Q: The target is aminopyrimidine aminohydrolase from a Chloroflexota bacterium.

Its sequence is: MGLSNRLRKQSDGIWRKILAHPFVRGLGDGSLTLDRFTFYLRQDYLFLIEYARVLAVAAAKAPDLGGMARFGQLMHATLTEEMELHRRHCAGFGLTASDLEQTRMARATSAYSQFLLATAYGGGVREIAAALLPCQWGYAEIGLHLAATGDTSEANPYAQWIGAYSAPEFQELADWLKGYLDDHTRRISLDERRRLEHLYRAGSRHEYLFWDMAYRKESWPV

The starting design, a 64-residue minibinder, is: MRLFGAKSEKERLEIYAFIFKRMLAQLKKLIEKAKKGGNKKEYEKYEKYFKGYEKELEEVEKEL

In silico complex, binder last:
């Protein structure tokens, strides 16, 4: 069993809570209010800027040309495909480019972004891959889950979200990152394994907290 | 519908148009419900969103 599948198994409790979260279930059955979806998109837009920076650092630190190219591909897809859709949705909600640029990160968004940036600057490509995997693979899992259990018809305004993350092209990107981590962790010390386990679990916790923050439309108390 | 890996800008714009038409259809339903329920705040919000998505769809269709 490769390390990626071990990491996922060890965090199964967190991922069951993510799949059961009212935000995620509301995407699936169409009951999520547009206010919560808008809040999510604004925060996710800010998060994706930092996610793209982390991918750039991963590309720079990859020891192989294949890794460099694929981390670059992930960065490009994030900046051009995913963020453009977010911008257009936000424009549909009446938010300008200036409004998006002036959006303040919620506490959960800031914490997750800083976790990933600290991992990227302080660690190697193994650490970065382990920390990114909950986001990259987690969205692929949510997409497949909701495609199987949710409403993919015209009645669900979020069917396009489900379609995007269940699509073979997104699944392939997630599968690549899983394989990359597995290939680069065939022979690691116990201490190295424990670091990667910690990073994956922390990333998974940040994923849950992000959905929860968006559902509650969380603001700074101060 | 397949956003990631679109082969061309035209294909991407066609996906956006499809998505925005679905959002407009749902917003029509939400506006009707807000009207019937007398919820002025929700009615005004969803009307604003409807106009915003109409404009975005027009922009996409001009680029096609």
């Amino acid at each position: 069993m490769g390390l990626s599948n071990r990491l996922r198994k060890q965090s199964d409790g967190i991922w069951r809570k993510i799949l059961a979260h009212p935000f995620v279930r509301g995407l699936g059955d169409g009951s999520l209010t547009l206010d919560r979806f808008t809040f999510y998109l604004r925060q996710d837009y800010l998060f994706l800027i930092e996610y793209a920076r982390v991918l750039a650092v991963a590309a720079a630190k990859a020891p192989d040309l294949g890794g460099m190219a694929r981390f670059g591909q992930l960065m490009h897809a994030t900046l051009t495909e995913e963020m453009e859709l977010h911008r257009r949705h936000c424009a549909g909600f009446g938010l300008t480019a200036s409004d998006l640029e002036q959006t303040r990160m919620a506490r959960a968004t800031s914490a997750y972004s800083q976790f990933l940036l600290a991992t990227a600057y302080g660690g190697g490509v193994r650490e970065i891959a382990a920390a990114l995997l909950p986001c990259q693979w987690g969205y692929a899992e949510i997409g497949l889950h909701l495609a199987a259990t949710g409403d993919t018809s015209e009645a669900n305004p979020y069917a396009q979200w489900i379609g995007a993350y269940s699509a073979p092209e997104f699944q392939e990107l997630a599968d690549w990152l899983k394989g990359y981590l597995d290939d680069h962790t065939r022979r690691i010390s116990l201490d190295e394994r424990r670091r990667l386990e910690h990073l994956y679990r922390a990333g998974s916790r940040h994923e849950y907290l992000f959905w929860d923050m968006a559902y509650r439309k969380e603001s700074w108390p101060v | 519908m397949r956003l990631f890996g679109a082969k061309s800008e035209k294909e991407r714009l066609e996906i956006y148009a499809f998505i925005f038409k679905r959002m407009l259809a749902q917003l029509k339903k939400l506006i009707e419900k807000a009207k019937k329920g007398g919820n002025k705040k929700e009615y005004e919000k969803y009307e604003k969103y409807f106009k915003g998505y109409e404009k975005e769809l027009e922009e996409v269709e001009k680029e096609l």

A: Every structure and binding outcome discussed here is computed rather than measured.

Q: Should I expect the binder edit Q26H to leave binding to the target intact, or change it?

A: Change it for the better, by prediction. Q26, on binder helix 1, rests against the target's P157. Histidine keeps that contact and also reaches the target's L34, as the binder's M23 now does. A flat ring may suit this nonpolar patch better than a flexible amide. Q26H is carried forward.

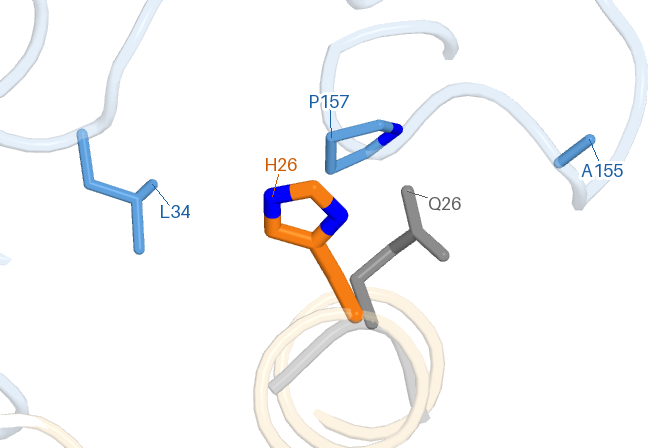
Q26H beside target L34, A155 and P157, with the old side chain gray, the new one orange and target residues blue. These views use one predicted model apiece and draw its polar contacts as dashes; a bond that most other predictions lack is treated as absent in the text.

Q: Is predicted binding preserved in the I19Y candidate?

A: No, it's reduced. On helix 1, both isoleucine and tyrosine lie against the target's L85 and Q160, so the larger ring finds no new partner. The contacts don't explain the decline. I19 stays.

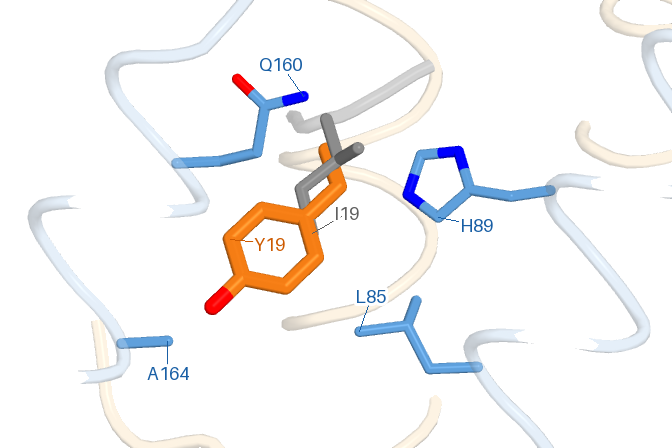
I19Y with target L85, H89, Q160 and A164.

Q: Judge the L3F candidate: does binding drop?

A: Yes, it drops in the prediction. L3, in the binder's N-terminal loop, sits against the target's L85, whereas phenylalanine only grazes the target's E81. The binder's R12 also loses its salt bridge to that glutamate. The rigid ring seems to fit poorly here, and the edit is set aside.

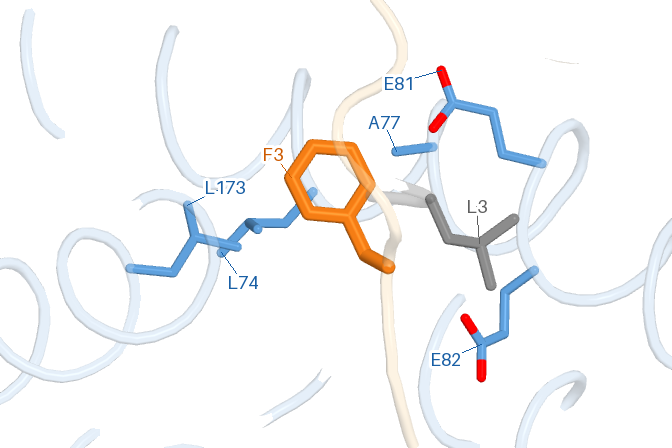
L3F near target A77, E81 and E82, with the old binder laid onto the new pose.

Q: If M23N were the only difference from the best design so far, would binding remain the same?

A: No, it is predicted to decrease sharply. M23 on helix 1 makes a hydrophobic contact with the target's L34, and with asparagine the binder cannot be placed reliably. A short polar amide is probably a poor substitute against leucine. M23 stays.

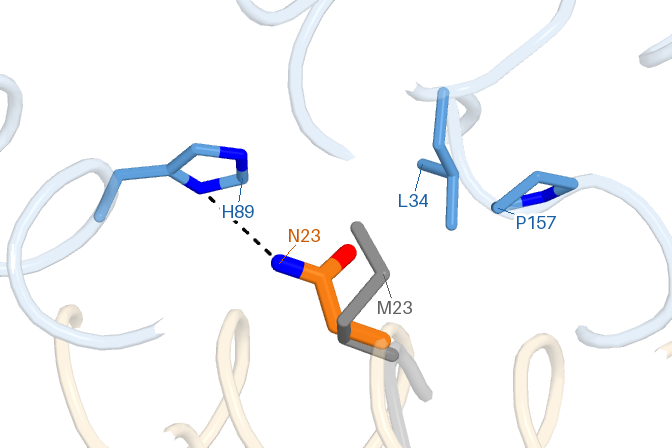
M23N with target L34, H89 and P157.

Q: Might the L3N/K45H/Y53W candidate be expected to bind more poorly?

A: Yes, far poorer binding is expected, with no dependable arrangement of the complex. Before the edits, L3 touches the target's L85, and K45 on helix 2 forms a salt bridge with the target's D35. Y53, also on helix 2, hydrogen-bonds to the target's H89 and nestles against H89, G92 and F93. Any of the edits could be responsible, and none is kept.

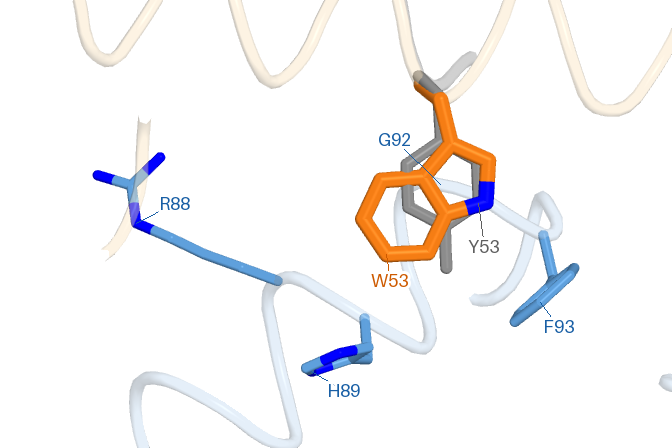
Y53W with target R88, H89, G92 and F93.

Q: Should I expect F4I/Y53L to leave binding intact, or change it?

A: Change it, much for the worse, and the predicted placement becomes uncertain. Both edits remove aromatic rings: F4 in the loop lies among the target's E82, A164, Y165 and F170, and Y53 covers the target's H89, G92 and F93. Smaller branched side chains may fill these sites poorly, though their effects can't be separated. Both edits are dropped.

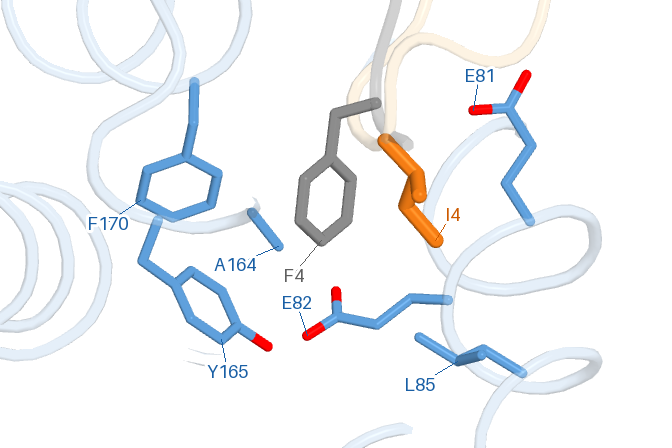
F4I with target E82, A164, Y165 and F170.

Q: Is binding preserved in the F18A/Y53F candidate?

A: Preserved and improved, in the model. Phenylalanine at 53 gives up the hydrogen bonds to the target's H89 but still covers H89, G92 and F93, so the hydroxyl looks dispensable. On helix 1, F18A removes most of a contact with the target's Q160, which gains a hydrogen bond from the binder's R22. Either edit could supply the gain, and both are carried forward.

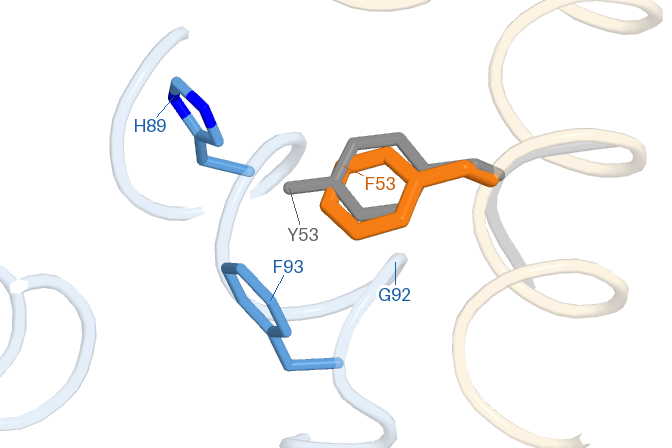
Y53F with target H89, G92 and F93.

Q: Judge the R22A candidate: does binding drop?

A: No, predicted binding holds steady. Arginine leans on the target's A159 and hydrogen-bonds to Q160, while alanine only brushes the target's E154, N156 and P157. The binder's A18 settles against the target's Q160, so the arginine's contacts are apparently minor or easily offset. With no gain, R22 stays.

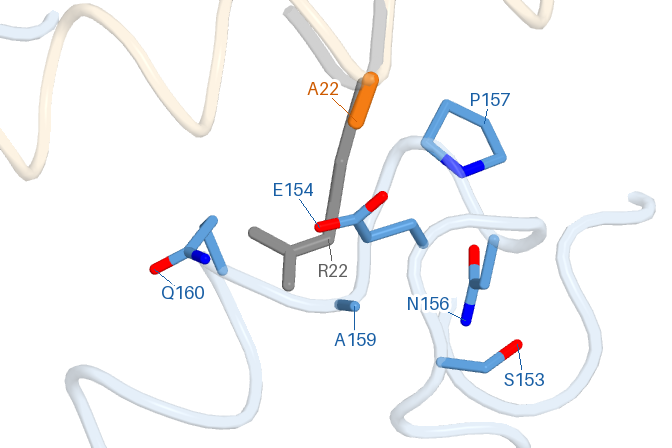
R22A with target E154, N156, P157, A159 and Q160.

Q: If I15K/F53Y were the only difference from the best design so far, would binding remain the same?

A: No, it is expected to decrease. Tyrosine restores the hydrogen bonds to the target's H89. On helix 1, I15 skims the target's Q160, but lysine finds no lasting partner. Elsewhere, the binder's L3, R12 and R22 lose interactions with the target's L85, E81 and Q160, respectively. Neither edit is isolated, but added hydrogen bonds evidently don't guarantee a gain. Neither is kept.

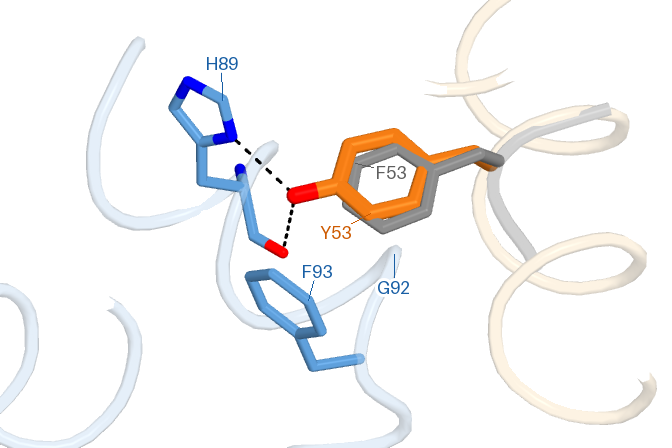
F53Y with target H89, G92 and F93.

Q: Might the R2G candidate be expected to bind more poorly?

A: No, it is predicted to bind better. R2 has no stable contact, and glycine only lightly touches the target's A77, E81, E169 and L173, but the surrounding loop shifts. The binder's L3 and F4 gain backbone hydrogen bonds to the target's E81. L3 trades the target's L85 for E82, and F4 leaves the target's E82 and F170. Removing arginine may let the loop settle more favorably. R2G is carried forward.

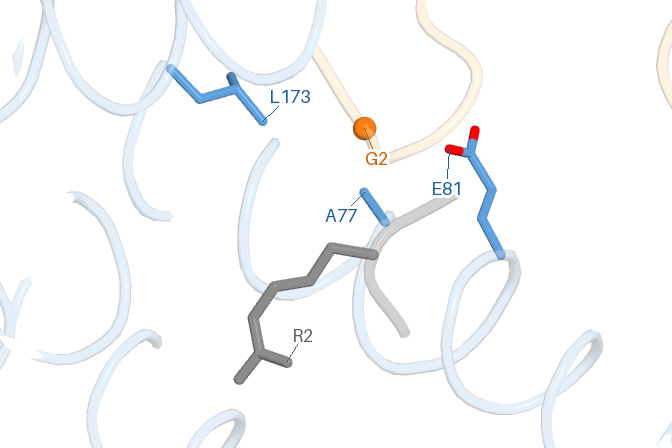
R2G near target A77, E81 and L173, with the old binder laid onto the new pose.

Q: Should I expect M1K/G5F/A25R to leave binding intact, or change it?

A: Leave it intact, according to the prediction. M1 has just a backbone hydrogen bond to the target's Q73. Lysine instead forms salt bridges with the target's D44 and E82, lies among L48, Y51, C135, Y139 and F170, and makes new backbone hydrogen bonds. The binder's F5, like the glycine before it, hardly touches the target, while R25 gives an idle helix 1 position a salt bridge to the target's E154. The binder's L3 and F4 lose their backbone hydrogen bonds, which may offset these gains. The edits are not kept.

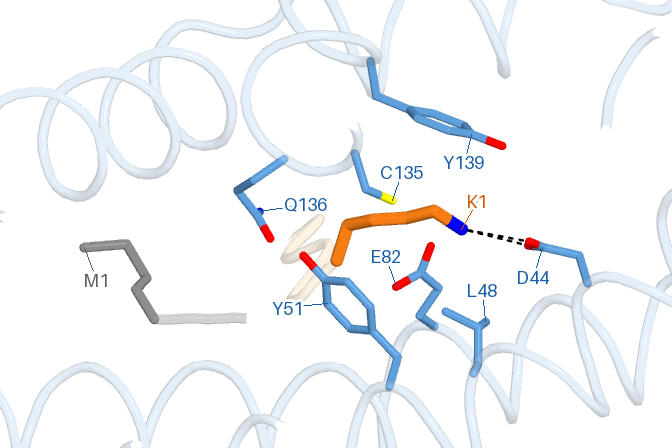
M1K near target D44, Y51, E82 and Y139, with the old binder laid onto the new pose.

Q: Is binding preserved in the R22K/L30W candidate?

A: No, it's greatly reduced in the model. Lysine keeps only faint contacts where R22 now rests on the target's E154 and A159. Further along helix 1, tryptophan retains L30's contact with the target's L34 and adds P157, but the binder's I19, M23 and H26 come away from the target's H89, F93 and L34, respectively. Since R22A is tolerated in an earlier design, crowding by tryptophan is the likelier cause, though unproven. Both edits are dropped.

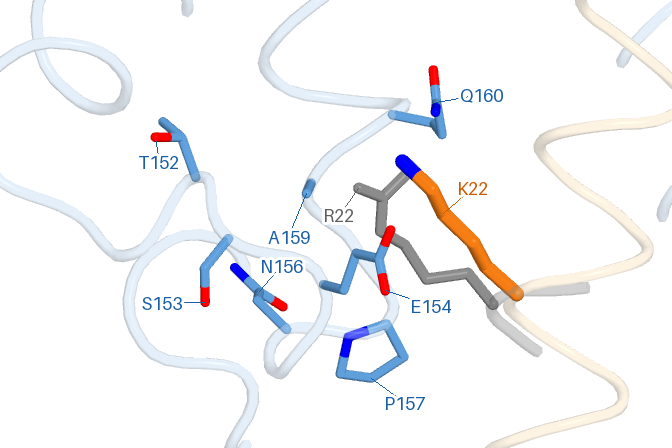
R22K with target E154, P157, A159 and Q160.

Q: Judge the V60R candidate: does binding drop?

A: Yes, predicted binding drops. V60 on helix 2 just reaches the target's R88, and arginine puts a second positive charge beside it. Repulsion plausibly outweighs the salt bridge that the binder's E56 gains with that same residue. V60 stays.

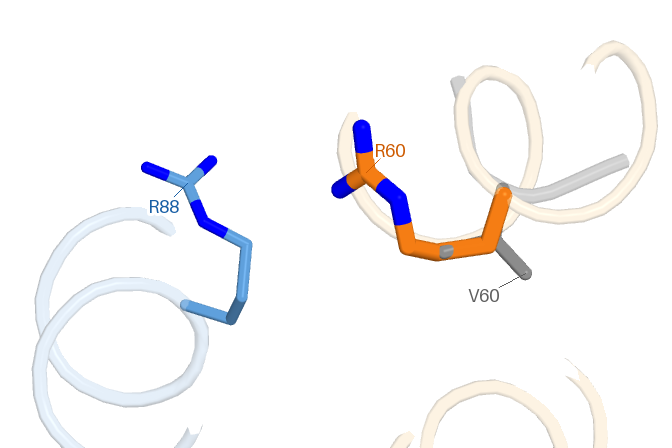
V60R with target R88.

Q: If G52Y were the only difference from the best design so far, would binding remain the same?

A: No, the computed binding would decrease. G52 on helix 2 scarcely meets the target's G92, while tyrosine spreads over G92, F93 and G94. The added contacts don't account for the loss. G52 stays.

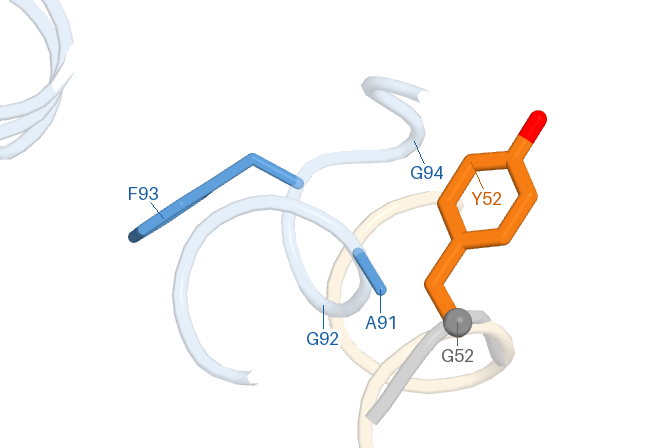
G52Y with target A91, G92, F93 and G94.

Q: Might the G2W candidate be expected to bind more poorly?

A: No, similar binding is expected. In place of glycine's light touches, tryptophan lies against the target's E82, L85 and A164 and makes backbone hydrogen bonds to E82 and Y165. The binder's L3 loses its hydrogen bond to the target's E81. Position 2 thus tolerates bulk, so small size alone is unlikely to explain the gain from R2G. G2 stays.

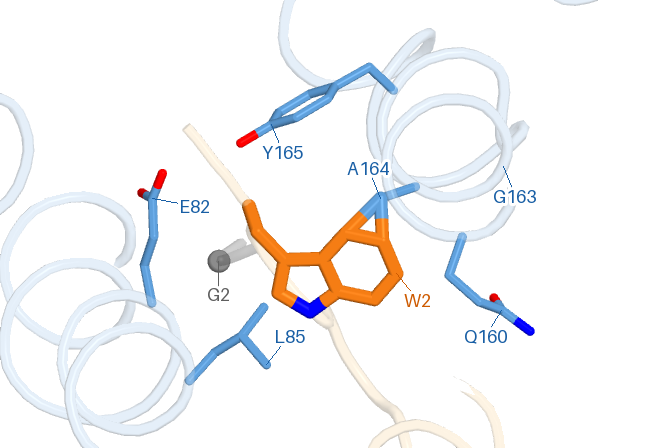
G2W near target E82, L85, A164 and Y165, with the old binder laid onto the new pose.

Q: Should I expect M1K/L3V/F4M to leave binding intact, or change it?

A: Change it for the better, as modelled. K1 exchanges methionine's hydrogen bond to the target's Q73 for a salt bridge with D44, packing against Y51, C135, Y139 and F170, and backbone hydrogen bonds to T78, E82 and Q136. Lysine's hydrocarbon stem and charged tip suit such an aromatic, acidic pocket.

V3 keeps leucine's packing against the target's E82, Y165 and F170 and adds A164, and M4 rests on the target's E81 as phenylalanine does. Both positions lose their backbone hydrogen bonds to that glutamate. Because M1K brings no net gain alongside G5F/A25R, the credit belongs to the combination, and all three edits are carried forward.

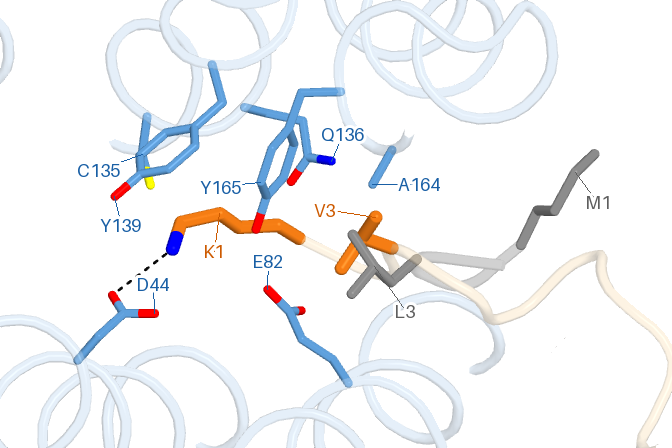
M1K and L3V near target D44, E82, Y139 and Y165, with the old binder laid onto the new pose.

Q: Is binding preserved in the A6E/Y16A/E56H candidate?

A: No, it's predicted to be far weaker, with no trustworthy placement. A6 in the loop touches the target's E169, so glutamate there could be repelled. Y16A strips from helix 1 a ring that lies on the target's L85 and R88, and E56H alters a helix 2 contact with the target's A91. Their shares of the loss are unknown, and none is kept.

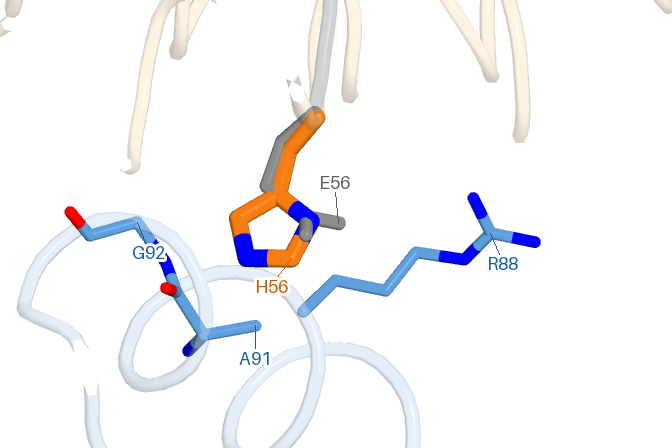
E56H near target R88, A91 and G92, with the candidate laid onto the earlier design's pose.

Q: Which design is best overall?

A: The one carrying M1K/R2G/L3V/F4M/F18A/Q26H/Y53F. It is predicted to bind far better than the starting design, and its interface is modelled with confidence.

Its sequence is: KGVMGAKSEKERLEIYAAIFKRMLAHLKKLIEKAKKGGNKKEYEKYEKYFKGFEKELEEVEKEL

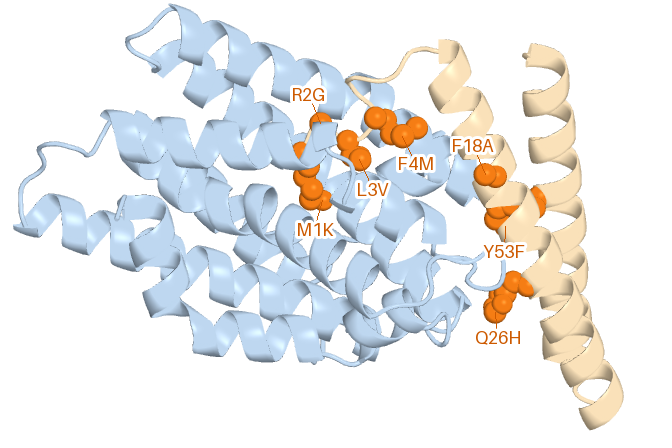
The whole final complex, with the target pale blue, the binder pale orange and side chains that differ from the start as orange spheres.

Q: What does this target want from a binder?

A: The predictions favor an N-terminal loop whose backbone hydrogen-bonds to the target's T78 and E82. They favor K1, V3 and M4 as a set, with lysine reaching the target's D44 and valine against its Y165 and F170. Glycine at binder position 2 does better than arginine, and tryptophan about matches glycine.

Along the helices, they favor moderately sized, largely nonpolar surfaces: I19 by the target's H89 and Q160, M23, H26 and L30 around the target's L34, and a phenyl ring at 53 over the target's H89, G92 and F93. The binder's Y16 is probably worth keeping too, while R22 looks replaceable.

They disfavor a short polar residue at binder position 23, a positive charge at 60 beside the target's R88, and the aromatic replacements tried at 3, 19 and 52. Tryptophan at 30 or 53 is also suspect, though it appears only alongside other edits.